User: The surface for the binder to cover is a helix and the long C-terminal loop of a VRR-NUC domain-containing protein from Xenorhabdus.

Target sequence: MARTPESKVKEQVDSLLAHVGAYVLTPTTGGFGRSGHADKICCVPDKQGGQGSFLAVEVKAGKNKPTALQCRRLLSALNAGAYAAVVNETNLSVFQTWLDTIHNGTLDGPRYLLPKGITLSVNTKVGR

Starting minibinder, 74 residues: SKKAKRKLFDFLQENNILVSGNLFQFAGLVFDDDEIKELLKKAKELAKSGKSKEEISEDFEKYIMEKMDKKAEQ

Predicted complex (target, then binder):
Amino acid sequence: MARTPESKVKEQVDSLLAHVGAYVLTPTTGGFGRSGHADKICCVPDKQGGQGSFLAVEVKAGKNKPTALQCRRLLSALNAGAYAAVVNETNLSVFQTWLDTIHNGTLDGPRYLLPKGITLSVNTKVGR
Amino acid sequence: SKKAKRKLFDFLQENNILVSGNLFQFAGLVFDDDEIKELLKKAKELAKSGKSKEEISEDFEKYIMEKMDKKAEQ
């Protein structure tokens, strides 16, 4: 059974999520409409025994970008207080570290993670 | 592409138009250069509208969200 590049990234993401003990759902309602939900909906446990953290993960291969609908769903999750990530081959190691900081309760930074090279040129500091 | 996004960023900063970092980052992920130029055009219109800074910022964020929602319907 041949694996696609995206499927390979999904397997690596699954392995990292399992390593921190995340509860993972893979939504299966695609094909029937207006879901646009992330590939993985997760609860990441707090290492100190506190409340777990909601995490939405969108997986891409290569230069593929999430669709506008997928981004809208990720933004909705972020606005609700969740964490959100877009993960491809270029940021798997950063995703591992970022995920560990969520699990440890030590994240000092944005509640989102995007692939390298997408995030930097338009990041604004206009908002207060 | 990077040039258009930088022009938009600079204009927003120079004119104190406040945009959520989450929204701006994700909008930058999905919009092409022409769409970014449309955002800049809208920001320029709002800056000249005579509205308060707070109203301009709210209107601009609403415009971004509406544009993203339209793109999501495609």
């Amino acid at each position: 059974m041949a694996r696609t590049p995206e499927s390979k990234v999904k397997e690596q993401v699954d392995s990292l999520l399992a390593h921190v003990g995340a509860y993972v759902l893979t939504p299966t309602t695609g094909g029937f409409g207006r879901s646009g939900h992330a590939d993985k909906i997760c609860c990441v446990p707090d290492k100190q025994g506190g409340q777990g953290s909601f995490l939405a993960v969108e997986v891409k291969a290569g230069k593929n970008k999430p669709t506008a609908l997928q981004c809208r769903r990720l933004l909705s999750a972020l606005n609700a207080g969740a964490y959100a990530a877009v993960v491809n081959e270029t940021n798997l190691s950063v995703f591992q570290t970022w995920l560990d900081t969520i699990h440890n309760g030590t994240l000092d930074g944005p509640r989102y993670l995007l692939p390298k090279g997408i995030t930097l040129s338009v990041n604004t500091k206009v908002g207060r | 592409s990077k040039k258009a996004k930088r022009k938009l960023f600079d204009f927003l900063q120079e004119n104190n138009i406040l945009v959520s970092g989450n929204l701006f980052q994700f909008a930058g992920l999905v919009f092409d250069d022409d769409e970014i130029k449309e955002l800049l055009k809208k920001a320029k219109e709002l800056a000249k509208s005579g509205k308060s800074k707070e109203e301009i910022s709210e209107d601009f964020e609403k415009y971004i969200m509406e544009k993203m929602d339209k793109k999501a319907e495609q």

How should I read the outcomes?

Expert: All structures and binding effects here are computed, and none is measured. Each mutant is compared with the parent sequence, the best design up to that point. The starting binder has no reliably modelled position on the target.

User: What does L18I/F26Y do?

Expert: It is predicted to be deleterious. The edits move a methyl branch at binder loop position 18 and add a hydroxyl to the ring at position 26, in helix 2. Neither version docks convincingly, so contacts cannot explain the difference.

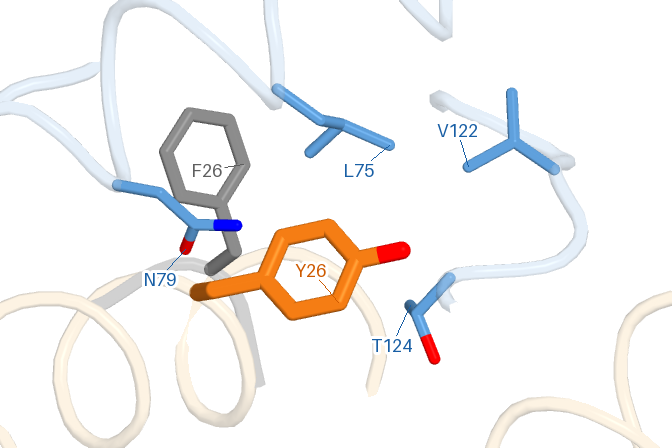
F26Y near target Leu75, Asn79, Val122 and Thr124, with the old binder laid onto the new pose; close-ups show old side chains gray, new ones orange and target residues blue. Only one of the repeated predictions is pictured each time, with dashes for its possible hydrogen bonds; the text goes by what most predictions agree on, which may be fewer bonds.

User: And L18I/L23V/Q25Y/K71D?

Expert: Predicted affinity is lower. Besides the loop edit, helix 2 gets a smaller hydrophobic residue and an aromatic one, and a charge in helix 4 is reversed. The placement stays uncertain, so no cause can be singled out.

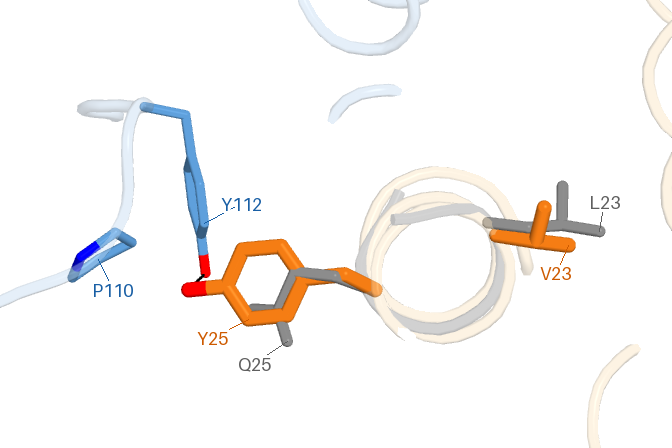
Q25Y and L23V with target Pro110 and Tyr112, the old binder overlaid on the new pose.

User: What about V19L/F24I/Q25Y/F26G?

Expert: This mutant is less likely to bind, by the model. It enlarges a loop residue and trades two phenylalanines in helix 2 for a tyrosine between them. Glycine tends to destabilize helices, but without a dependable pose that reason is a guess.

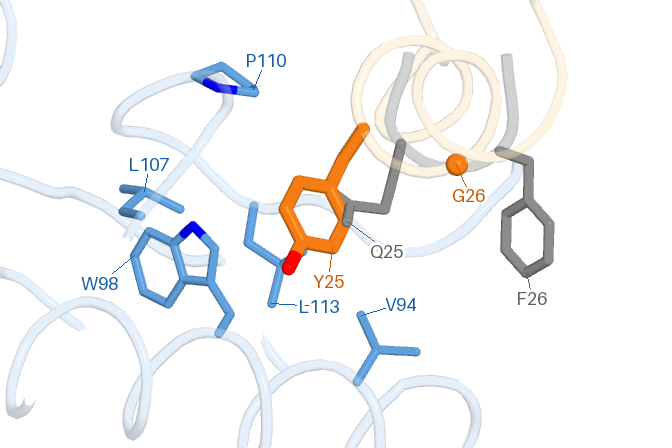
Q25Y and F26G with target Val94, Trp98, Leu107, Pro110 and Leu113, the old binder overlaid on the new pose.

User: How does Q13F/A72Y fare?

Expert: The pair is expected to hurt. Aromatic rings on binder helices 1 and 4 offer more surface to bury, yet the binder still finds no definite site.

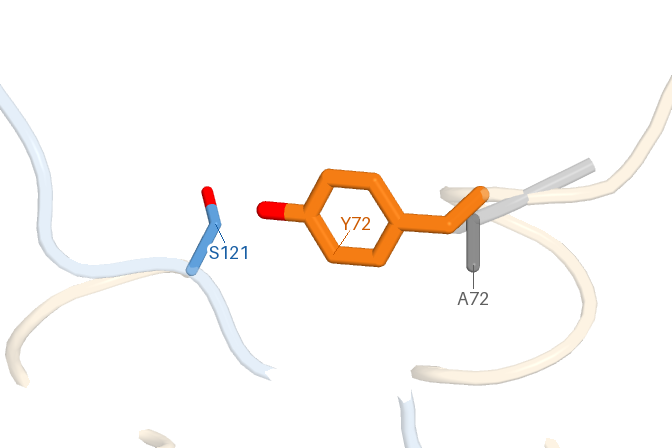
A72Y with target Ser121, the old binder overlaid on the new pose.

User: And L18V/L23S/F24P/F26W?

Expert: Predicted binding is weaker. The loop residue shrinks, while helix 2 takes a serine, a potentially disruptive proline and a bulkier ring. There are no trustworthy contacts to interpret, and the starting sequence remains the parent.

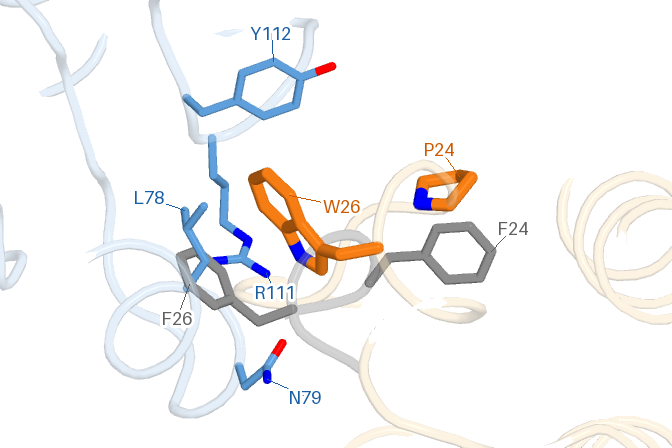
F26W and F24P with target Leu78, Asn79, Arg111 and Tyr112, the old binder overlaid on the new pose.

User: What happens with G21P/L29I?

Expert: Predicted affinity is higher, and this becomes the parent sequence. The binder now takes a defined position. Its Ile29, in helix 2, rests against target Pro66, Cys71 and Leu114 and makes a backbone hydrogen bond to target Lys65. Binder Pro21 has no consistent contact but may stiffen the start of that helix. Either edit could be responsible.

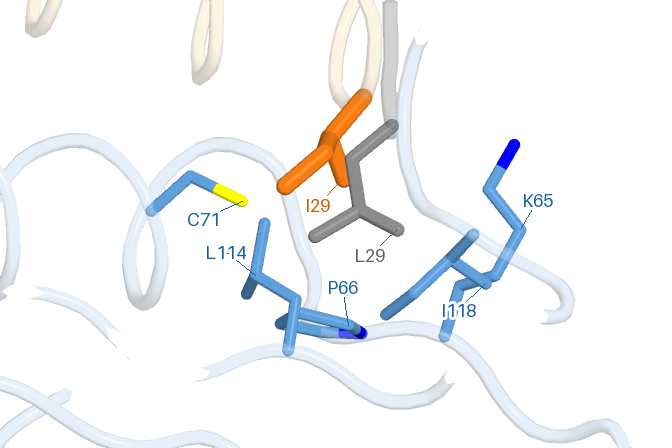
L29I among target Lys65, Pro66, Cys71, Leu114 and Ile118.

User: What about D69A?

Expert: It is predicted to be strongly deleterious. Binder Asp69, in helix 4, forms a salt bridge with target Arg72. Alanine cannot pair with that charge, and the pose becomes unreliable, which suggests the bridge helps hold the binder in place.

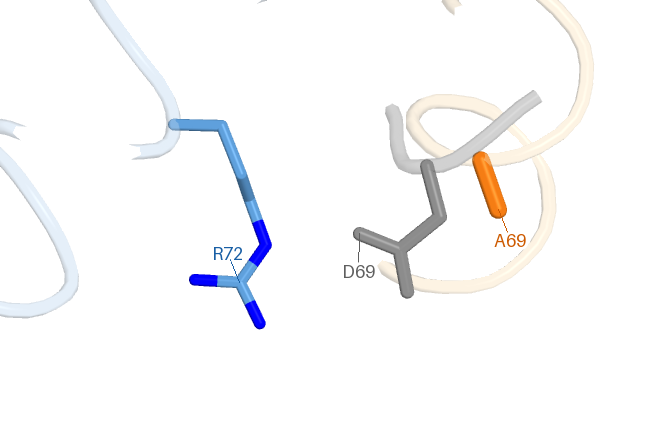
D69A with target Arg72, the mutant overlaid on the earlier design's pose.

User: And F9H/L18E/V30A/E58D?

Expert: Predicted binding is much stronger, and the new parent sequence keeps all four edits. Binder Glu18 in the loop and Asp58 in helix 4 both form salt bridges with target Arg128, where their predecessors had no lasting contact. In helix 1, Phe9 lay against target Lys125, whereas His9 meets Val122. In helix 2, Ala30 keeps valine's contacts with target Ala68 and Cys71.

The pose also shifts: binder Met68 reaches target Cys71 and binder Ala72 reaches target Arg72, while binder Gln25 leaves target Leu114. Charge pairing plausibly contributes, but no edit is isolated.

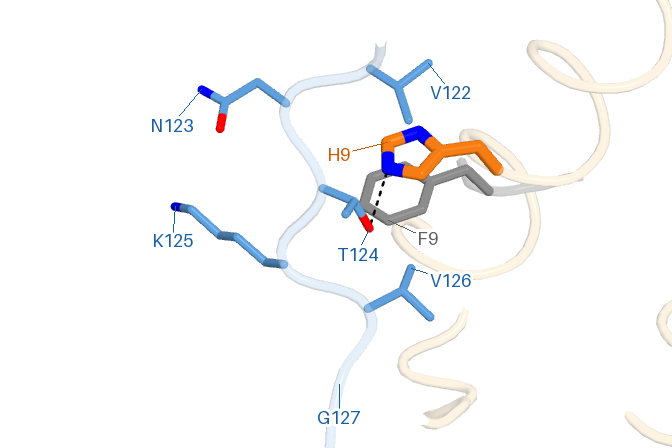
F9H beside the target stretch from Val122 to Gly127.

User: What does L23V/E61Q do?

Expert: It is predicted to be neutral, so the parent sequence stays. In helix 2, Val23 settles against target Leu75, which leucine only grazed. In helix 4, Gln61 gives up glutamate's salt bridge to target Arg128, and binder Met65 gains contact with target Arg72. The changes may cancel, or that bridge may be dispensable with other acids nearby.

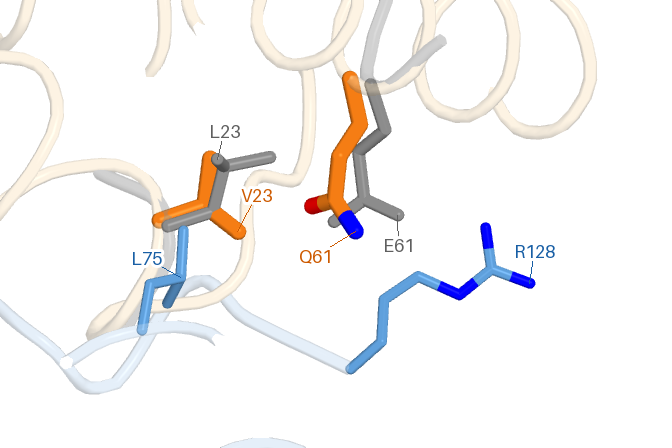
L23V and E61Q with target Leu75 and Arg128.

User: How about F26N?

Expert: The mutant is far less likely to bind, by the model. Binder Phe26 sits in a hydrophobic patch formed by target Cys71, Leu74, Leu78, Tyr112 and Leu114. With small, polar asparagine there, the binder no longer docks convincingly, probably because the ring serves as an anchor.

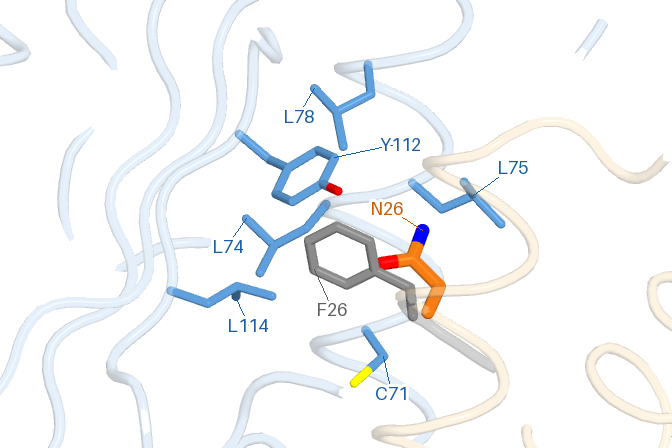
F26N with target Cys71, Leu74, Leu75, Leu78, Tyr112 and Leu114, the mutant overlaid on the earlier design's pose.

User: And K71M?

Expert: It is expected to hurt a great deal. Lysine and methionine at this helix 4 position both touch target Ala68, and binder His9 even gains contact with target Val126. The edit removes a positive charge, but the contacts do not explain the drop.

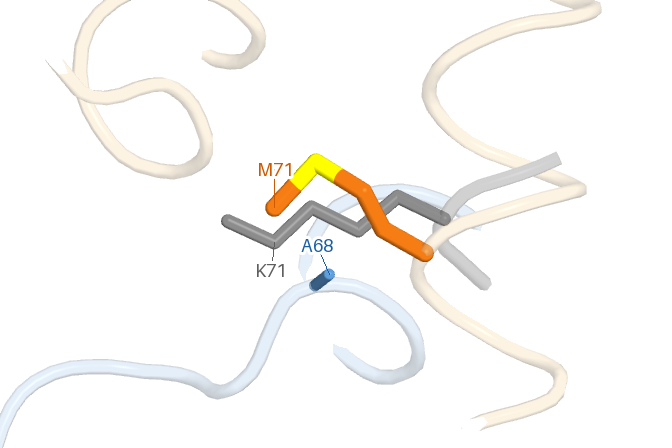
K71M beside target Ala68.

User: What is the result of E18N/N22D?

Expert: Predicted affinity is lower. Binder Asn18 touches target Gly127 in place of glutamate's salt bridge to Arg128. In helix 2, Asp22 keeps asparagine's contact with target Leu78 and adds Tyr112. In helix 4, Met65 gains target Arg72, while Met68 and Ala72 lose target Cys71 and Arg72, respectively. The lost bridge or a new charge beside hydrophobic residues could be the cost.

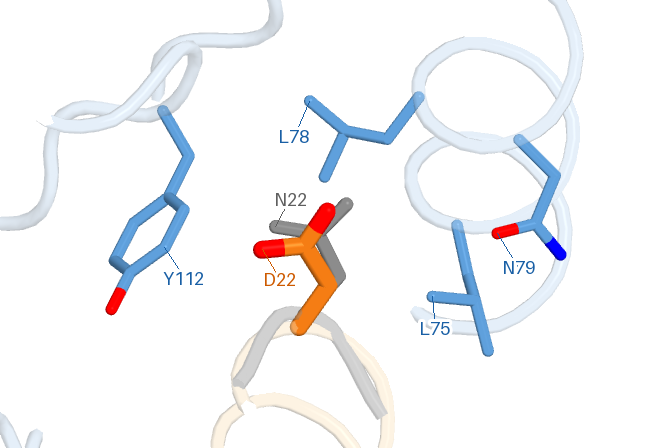
N22D with target Leu75, Leu78, Asn79 and Tyr112.

User: What about I29F?

Expert: Predicted binding is much weaker. Binder Ile29 fits among target Lys65, Pro66, Cys71, Leu114 and Ile118, with its backbone bonded to Lys65. Phenylalanine leaves no dependable pose. Since it is also hydrophobic, the likely problem is a ring too large for the pocket.

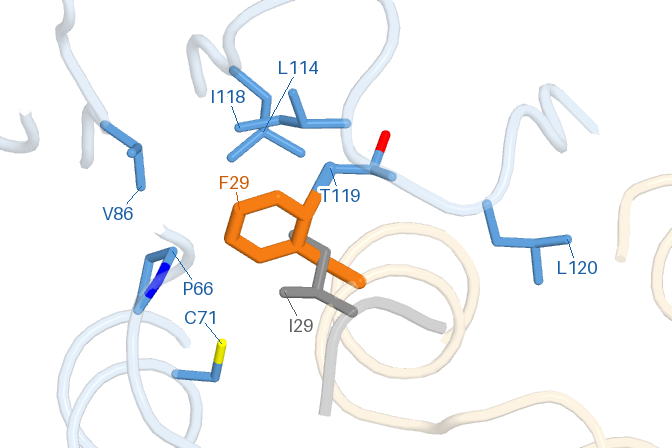
I29F with target Pro66, Cys71, Val86, Leu114, Ile118, Thr119 and Leu120, the mutant overlaid on the earlier design's pose.

User: And K2F/N22P?

Expert: The pair is predicted to be beneficial and joins the parent sequence. Near the binder's N-terminus, Phe2 lies against target Thr119 and Leu120, where lysine made no regular contact. Position 22 trades target Leu78 for Tyr112, and proline often sits well against an aromatic ring.

Binder Phe26 exchanges target Tyr112 for Leu75, binder His9 and Gln25 gain target Val126 and Leu114, respectively, and binder Ala72 loses target Arg72. Extra nonpolar contact may explain the gain, though the two edits cannot be separated.

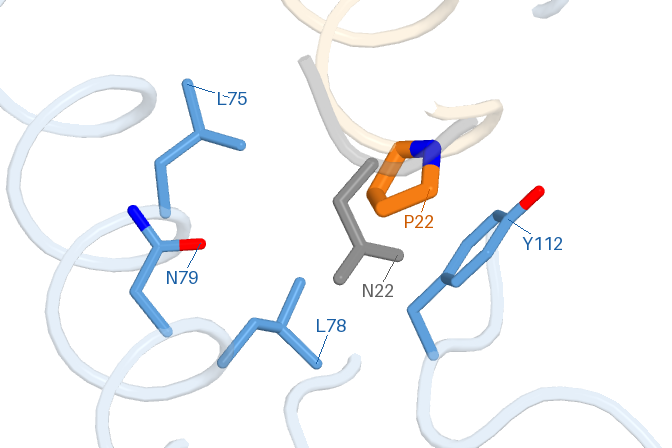
N22P with target Leu75, Leu78, Asn79 and Tyr112.

User: How does K5F fare?

Expert: It is expected to help, and it is carried forward. Binder Lys5, in helix 1, touches target Leu120 but lies close to the like charge of target Lys65. Phenylalanine keeps the Leu120 contact and presumably relieves the repulsion. Binder Gln25 and Ile29 also reach target Thr119, with Gln25 adding a backbone hydrogen bond.

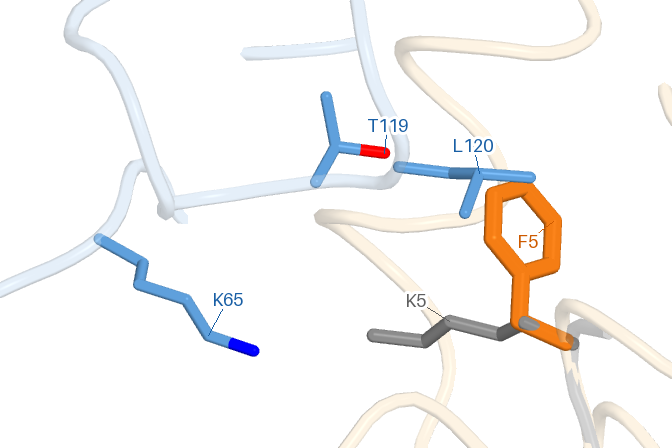
K5F with target Lys65, Thr119 and Leu120.

User: What does Q25N do?

Expert: Binding is less likely, by the model. Binder Gln25, in helix 2, leans on target Tyr112 and Thr119, makes a backbone hydrogen bond with Thr119 and bonds to the backbone of target Leu120. Asparagine forms only a hydrogen bond to Tyr112. One methylene shorter, it apparently cannot reach that stretch of loop, so the parent sequence keeps glutamine.

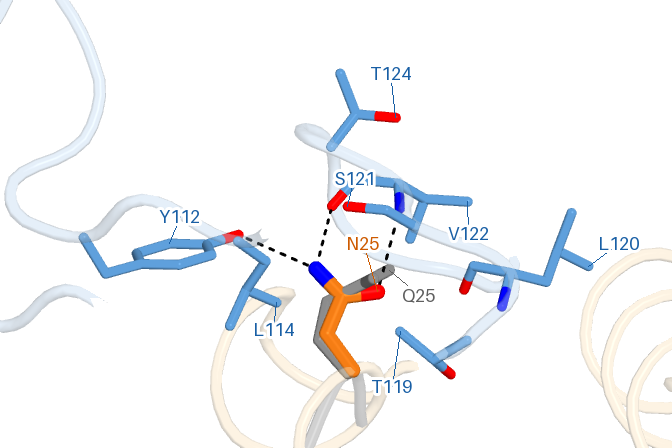
Q25N with target Tyr112, Leu114, Thr119, Leu120, Ser121, Val122 and Thr124.

User: And Q13N?

Expert: Predicted affinity is essentially unchanged, and the edit is not kept. Binder Gln13, in helix 1, just brushes target Lys125. Asparagine sits against it and hydrogen-bonds to the backbone of target Val126. That bond may add little because it merely replaces bonds to water.

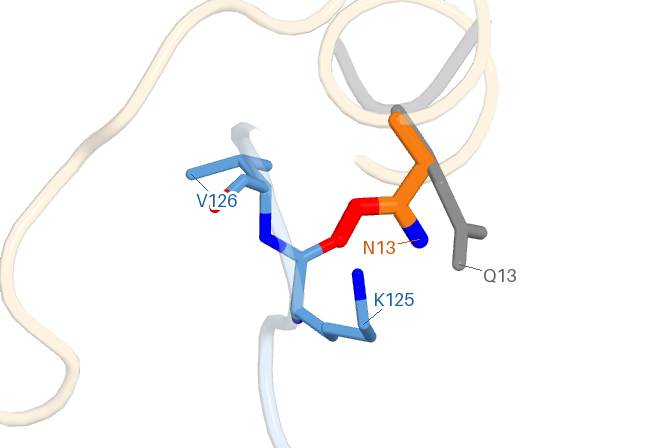
Q13N with target Lys125 and Val126.

User: What about F5S/L12E/E54W/A72L?

Expert: The combination is predicted to be highly deleterious, and the pose becomes uncertain. In helix 1, the hydrophobic residues touching target Leu120 and Val126 turn polar and charged, respectively. In helix 4, tryptophan replaces a glutamate with no consistent contact, and leucine may crowd target Leu69, which the alanine touched. Lost hydrophobic contact is a plausible cause, but the blame cannot be divided.

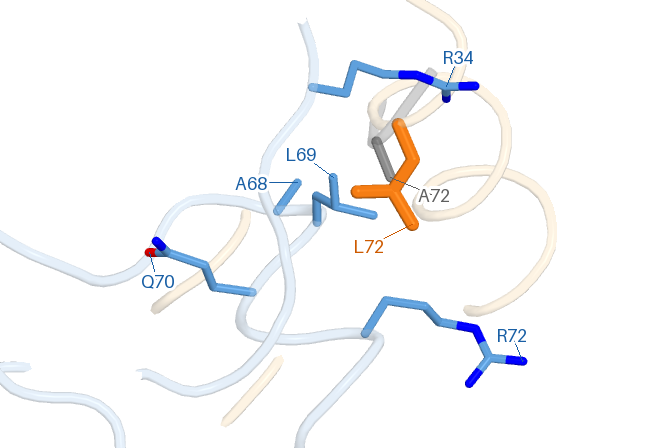
A72L with target Arg34, Ala68, Leu69, Gln70 and Arg72, the mutant overlaid on the earlier design's pose.

User: Which design comes out best overall?

Expert: It is the one carrying K2F/K5F/F9H/L18E/G21P/N22P/L29I/V30A/E58D. Its predicted binding is far stronger than the start's, and its interface is modelled with confidence.

Final sequence: SFKAFRKLHDFLQENNIEVSPPLFQFAGIAFDDDEIKELLKKAKELAKSGKSKEEISDDFEKYIMEKMDKKAEQ

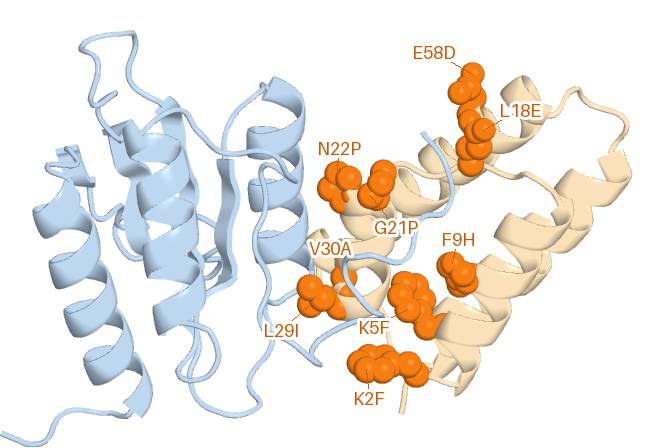
The whole final complex, with the target pale blue, the binder pale orange and side chains that differ from the start as orange spheres.

User: So what does this target want from a binder?

Expert: The predictions favor a hydrophobic center on binder helix 2: a large nonpolar side chain, Phe26, against target Cys71, Leu74, Leu75 and Leu114, and the more compact Ile29 between target Pro66 and Ile118. Binder Gln25 supplies a polar side chain long enough to reach the backbone of target Leu120.

Along the target's C-terminal loop, they favor nonpolar cover, with binder Phe5 on target Leu120 and, less firmly established, binder Phe2 by target Thr119, Pro22 on target Tyr112 and Leu12 on target Val126. Binder Val19 also pairs its backbone with that valine's. Acids suit the target's arginines: binder Asp69 for Arg72 and, probably, Glu18 for Arg128.

The predictions argue against a small polar residue at binder position 26, a bulky ring at 29, a shorter amide at 25, removing the acid at 69 or placing a positive charge near target Lys65. They also favor binder Lys71 over methionine, for reasons the contacts leave open.